The surface covered by the binder lay across strands, loops and a helical segment of a polyketide cyclase from an unclassified Gemmatimonadota bacterium. The binder was a 77-residue minibinder built mainly of two helices. All structures and binding outcomes described here were computed, and none was measured.

Target sequence: MQEIRTTADIHATPERVWAVLTDFGAYRDWNPFITSASGALQPGERLELRLEPPGANGRTVRAVLLEAEPGRELRWLVEGWLSGLLDEHHCISIVDKGPNRTHVIQRSTFTGLLVPFHRARIETNLREGFETMNRALKQRVQTA

Starting binder sequence: MTKEELEEKAELDEELQDAFDELMDAGNEFQEFRLENDDKDSKEYKKYRKLFRKYVKKFLKEAKKLQEFEEEVEEEN

The starting design could not be placed reliably on the target and served as the first reference. Each candidate was made from, and compared with, the reference, meaning the best design up to that point.

With M24F + E36H in place, predicted binding rose, and the candidate became the reference. Both positions lay on the binder's first helix, which now took up a defined position. Phe24 rested against target Trp81, Leu86 and Ile122, while His36 formed a hydrogen bond to target Glu48. A rigid aromatic ring plausibly suited the hydrophobic patch, and removing Glu36 may have relieved repulsion between two acids. The contributions could not be separated.

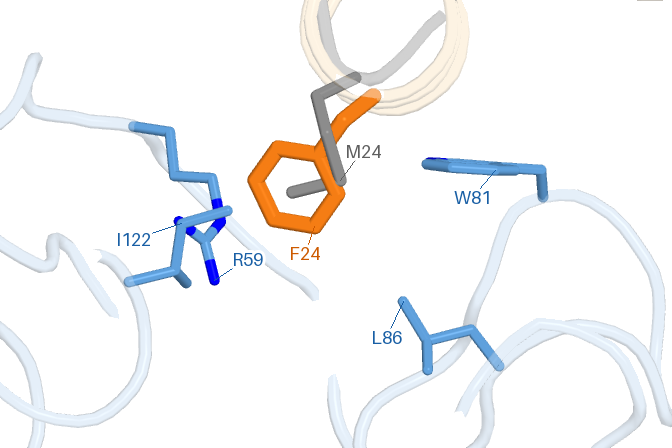
M24F is shown with target Arg59, Trp81, Leu86 and Ile122, with the old side chain gray, the new one orange and target residues blue. Throughout, dashed lines are the polar contacts of just the one model drawn; only those that persist from model to model count as bonds in the text.

G27I + H36K was a predicted loss for binding, and the reference was kept. The backbone of binder Gly27 had been hydrogen-bonded to target Trp81, and His36 to target Glu48, but the candidate had no dependable binding mode. A branched isoleucine may have obstructed the close approach that glycine allowed. Lysine could in principle pair with Glu48, although its own effect was not isolated.

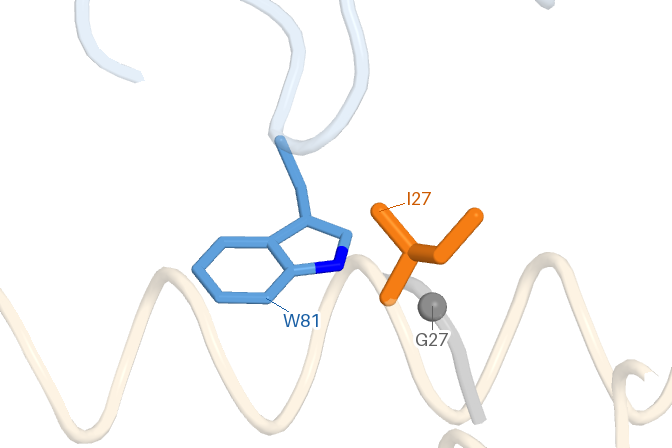
G27I is shown beside target Trp81.

Per the model, N28V + F59I probably impaired recognition of the target, and it was set aside. Binder Asn28 had lain against target Arg59 and Trp81, hydrogen-bonding to the latter, while Phe59 on the second helix had covered target Leu114 and Phe117. The new complex was poorly defined. Valine could not supply the side-chain hydrogen bond, and isoleucine offered less reach than the ring.

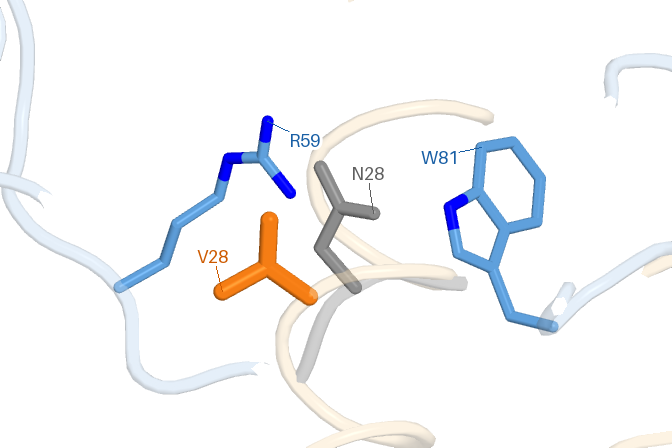
N28V is shown with target Arg59 and Trp81.

For L23Q + G27D, predicted affinity was lower than that of the reference, which was retained. Binder Leu23 and Gly27, one helical turn apart, had both met target Trp81, through nonpolar contact and a backbone hydrogen bond, respectively. No reliable placement remained. An amide and a carboxylate would be costly to bury beside the indole ring, and any side chain at position 27 might crowd it.

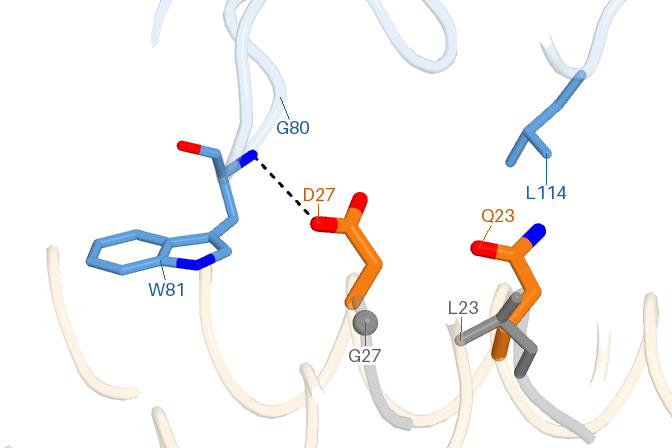
L23Q + G27D is shown with target Gly80, Trp81 and Leu114.

With Q31N + F52Q in place, predicted binding fell, and neither substitution was kept. Binder Gln31 had hydrogen-bonded to the backbone of target Glu79 and Gly80 and touched Gly80 and Trp81. Phe52 had met Trp81 from the second helix. The binder's position became uncertain, perhaps because the shorter asparagine fitted the loop less well or because glutamine removed hydrophobic cover from the tryptophan.

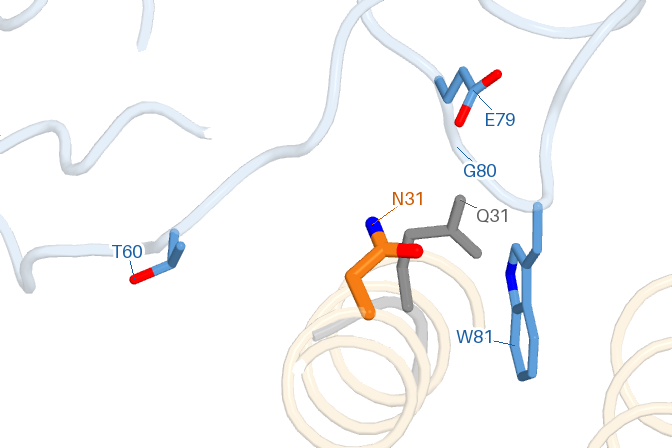
Q31N is shown with target Thr60, Glu79, Gly80 and Trp81.

F24M + N28F was a computed loss for binding and was discarded. It removed the binder ring that had contacted target Trp81, Leu86 and Ile122, together with the asparagine that had hydrogen-bonded to Trp81. The model no longer settled on a complex. A phenylalanine one turn along apparently did not compensate, and may have been too bulky for the space beside target Arg59.

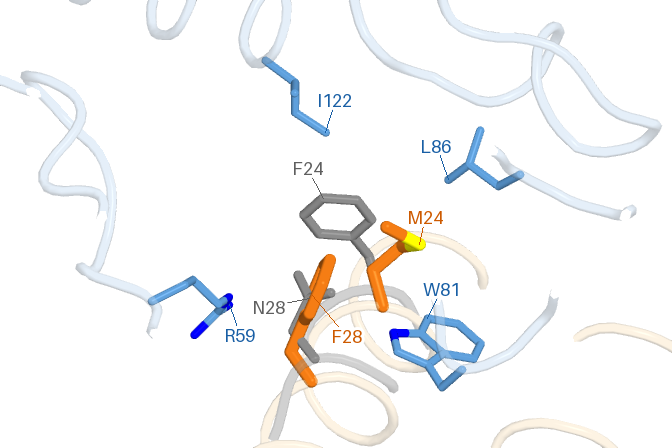
F24M + N28F is shown with target Arg59, Trp81, Leu86 and Ile122.

Per the model, E14Q + F52L probably left recognition of the target intact, and the reference did not change. Binder position 14 made no persistent contact with either side chain. Leu52 preserved the contact of Phe52 with target Trp81 and added Leu82, while several contacts along the first helix were exchanged for others. Position 52 therefore seemed able to use a nonpolar side chain without a ring.

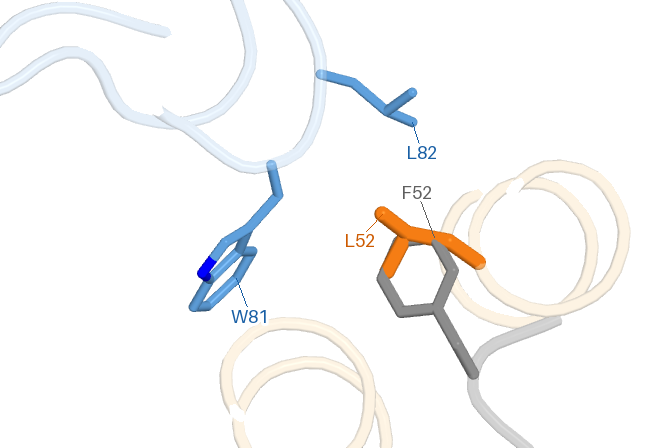
F52L is shown with target Trp81 and Leu82.

For F24L + L35K, predicted affinity was far lower, and the reference stood. Binder Phe24 had occupied the target's hydrophobic patch, while Leu35 had rested on the strand residues Thr60 and Arg62, with a backbone hydrogen bond to Arg62. The candidate lacked a credible placement. Leucine may have underfilled the patch, and lysine would have brought a positive charge next to the target arginine.

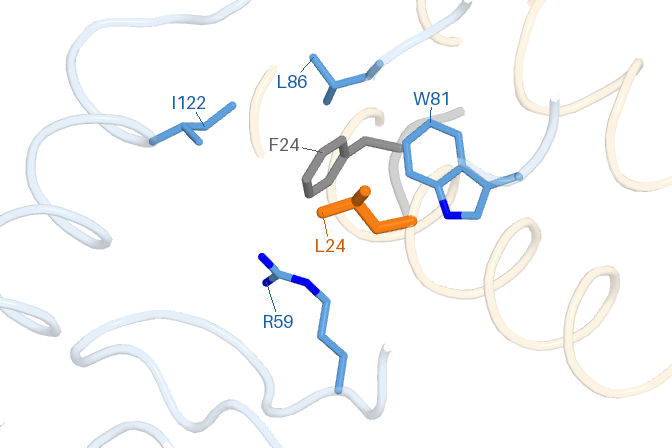
F24L is shown with target Arg59, Trp81, Leu86 and Ile122.

With Q31A + Y48L in place, predicted binding rose, and both substitutions were carried forward. Binder Ala31 retained contact with target Trp81 but gave up the glutamine's hydrogen bonds to the Glu79 and Gly80 backbone, which were evidently dispensable here. Position 48, on the second helix, had no lasting target contact before or after. Elsewhere, binder Phe24 gained target Leu82, Gln17 gained Phe117, and Asp21 shifted from Arg119 to Arg121, losing a salt bridge. The binder may have settled differently, but the contacts did not clearly explain the gain.

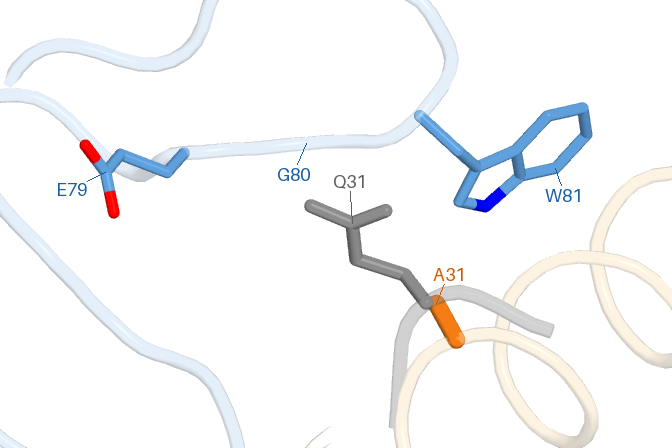
Q31A is shown with target Glu79, Gly80 and Trp81.

L16R + Q17R was a large predicted loss for binding and was not adopted. Both original binder residues had touched target Phe117, and Gln17 had also hydrogen-bonded to its backbone. No well-defined complex was obtained. The arginines probably made poor replacements around the exposed ring and may have been repelled by the arginines on that target helix.

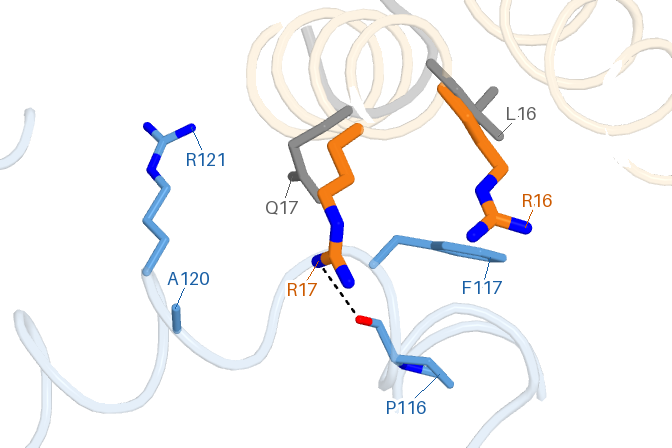
L16R + Q17R is shown with target Pro116, Phe117, Ala120 and Arg121.

Per the model, F20Y + E32D probably enhanced recognition of the target, and it became the reference. Binder Tyr20 kept the ring contacts with target Leu114, Phe117 and His118 and added a hydrogen bond to His118. The shorter Asp32 preserved the salt bridge to target Arg50 and the hydrogen bond to the Thr60 backbone, but lost the one to its side chain. Binder Phe24 moved from Leu86 toward Arg59, and the Gly27 hydrogen bond to Trp81 disappeared. The tyrosine hydroxyl was a plausible source of the gain, though it was not tested alone.

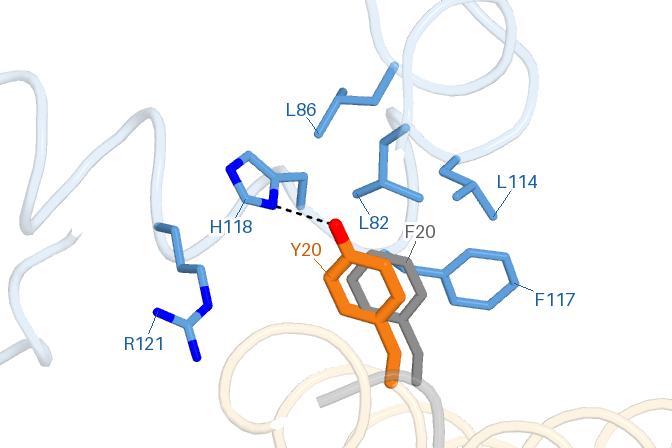
F20Y is shown with target Leu82, Leu86, Leu114, Phe117, His118 and Arg121.

For Y20T + D32Y, predicted affinity was far below that of the reference, which was kept. The binder could no longer be positioned with confidence. Threonine was probably too small to span target Leu114, Phe117 and His118 as Tyr20 had done, and a neutral, bulky tyrosine could not reproduce the salt bridge from Asp32 to target Arg50.

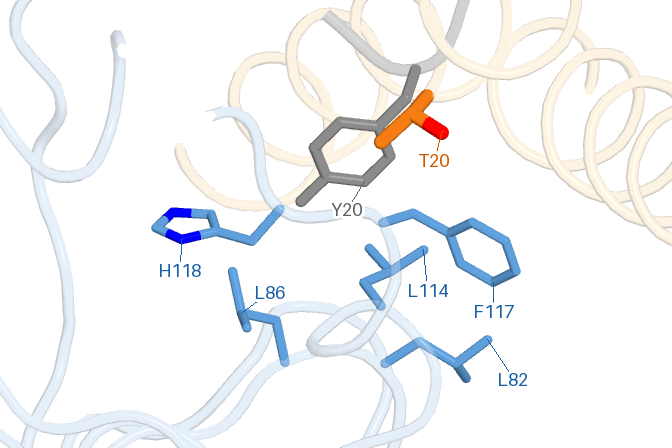
Y20T is shown with target Leu82, Leu86, Leu114, Phe117 and His118.

With A31H + R34T in place, predicted binding rose, and the candidate replaced the reference. Binder Ala31 had by then only grazed target Trp81, whereas His31 made fuller contact, consistent with a small ring filling space beside the indole. Neither Arg34 nor Thr34 engaged the target consistently, although an indirect effect of removing that charge could not be excluded.

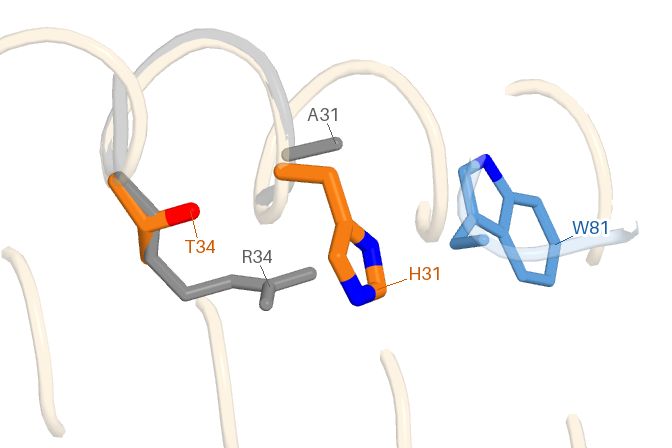
A31H + R34T is shown with target Trp81.

L35M + D38S was a predicted loss for binding and was dropped. Binder Met35 kept the leucine's contacts with target Thr60 and Arg62, and added Val61 and a backbone hydrogen bond to Arg62. Position 38, in the binder's loop, stayed clear of the target. The contacts did not account for the loss, although methionine's flexibility or an altered loop might have contributed.

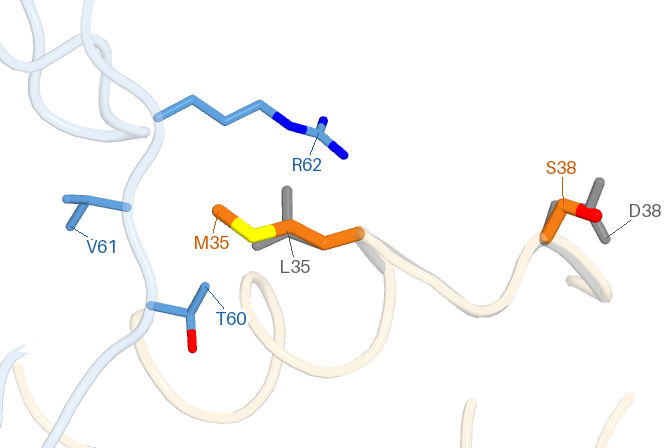
L35M + D38S is shown with target Thr60, Val61 and Arg62.

Per the model, L16A + Q17E probably impaired recognition severely, and the reference was retained. Binder Leu16 and Gln17 had flanked target Phe117, and without them no reliable complex emerged. Alanine offered little hydrophobic surface, and glutamate lacked the amide that could donate a hydrogen bond to the target backbone. Since arginines had also fared badly here, a specific fit seemed more important than charge.

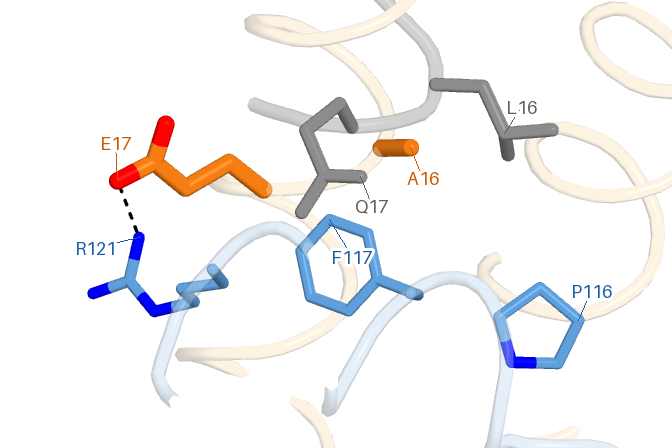
L16A + Q17E is shown with target Pro116, Phe117 and Arg121.

For F24Y + H31F, predicted affinity was lower, and the reference was unchanged. Binder Phe24 had contacted target Arg59, Leu82, His118 and Arg121. Tyr24 hydrogen-bonded to Arg59 and kept His118 and Arg121, but exchanged Leu82 for Trp81, which Phe31 touched as His31 had. Binder Gln17 lost its packing against Phe117, and Asp25 its hydrogen bond to Asn57. Accommodating the hydroxyl or the larger ring at position 31 may have displaced the helix.

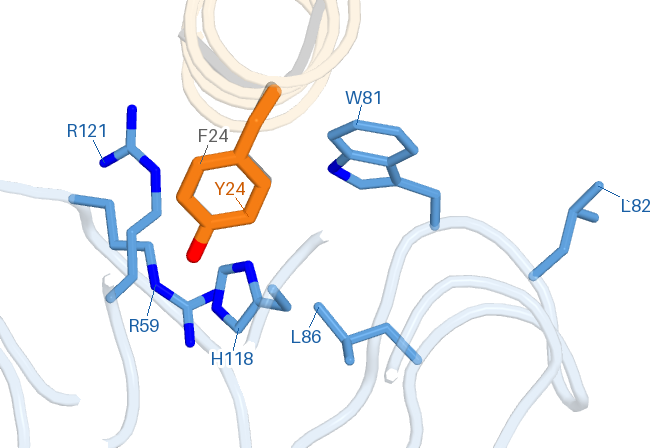
F24Y is shown with target Arg59, Trp81, Leu82, Leu86, His118 and Arg121.

With Y20E + D25R in place, predicted binding fell sharply, and the candidate was rejected. Binder Tyr20 had covered target Leu114, Phe117 and His118, and Asp25 had formed a hydrogen bond to Asn57 and a salt bridge to Arg121. The candidate's placement was unresolved. Glutamate would put a charge on a largely hydrophobic surface, while arginine would turn the attraction to Arg121 into repulsion.

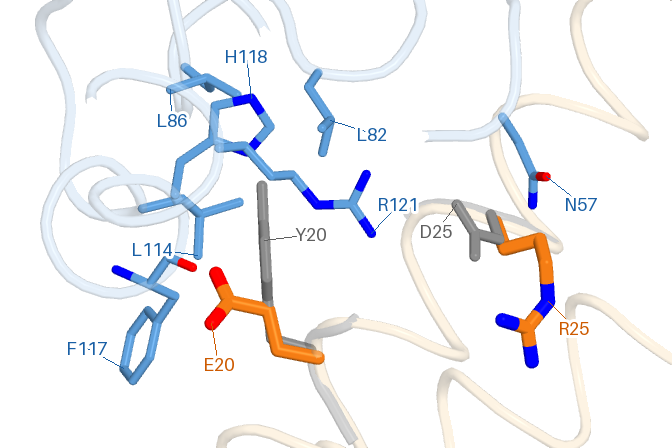
Y20E + D25R is laid onto the earlier design's pose, with target Asn57, Leu82, Leu86, Leu114, Phe117, His118 and Arg121.

The best design overall carried F20Y + M24F + Q31H + E32D + R34T + E36H + Y48L. Its interface was confidently modelled, and its predicted binding was far better than that of the starting design.

Final binder sequence: MTKEELEEKAELDEELQDAYDELFDAGNEFHDFTLHNDDKDSKEYKKLRKLFRKYVKKFLKEAKKLQEFEEEVEEEN

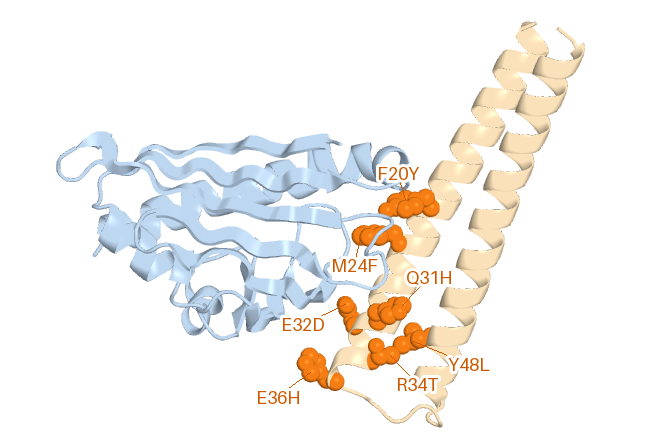
The final complex is shown with the target pale blue, the binder pale orange and the side chains that differ from the start as orange spheres.

Because substitutions came in pairs, preferences at single positions remained inferences. The predictions favored a binder that enclosed two target aromatic residues. Target Trp81 was met by binder Leu23, the amide of Asn28, His31 and a phenylalanine or leucine at position 52, with glycine retained at position 27. Target Phe117 and its neighbors were met by Leu16, Gln17, Phe59 and an aromatic residue at position 20, preferably tyrosine, which could hydrogen-bond to His118. Between these patches, the best designs all had phenylalanine at position 24.

Around this core, the predictions favored acids facing the target's arginines, with binder Asp21 and Asp25 opposite Arg121 and Asp32 opposite Arg50. Binder Leu35 covered target Thr60 and Arg62, and His36 paired with Glu48. They disfavored candidates that shrank the side chains at positions 16, 20 or 24, added bulk at 27, placed charges against the hydrophobic patches, or set basic residues beside the target's arginines.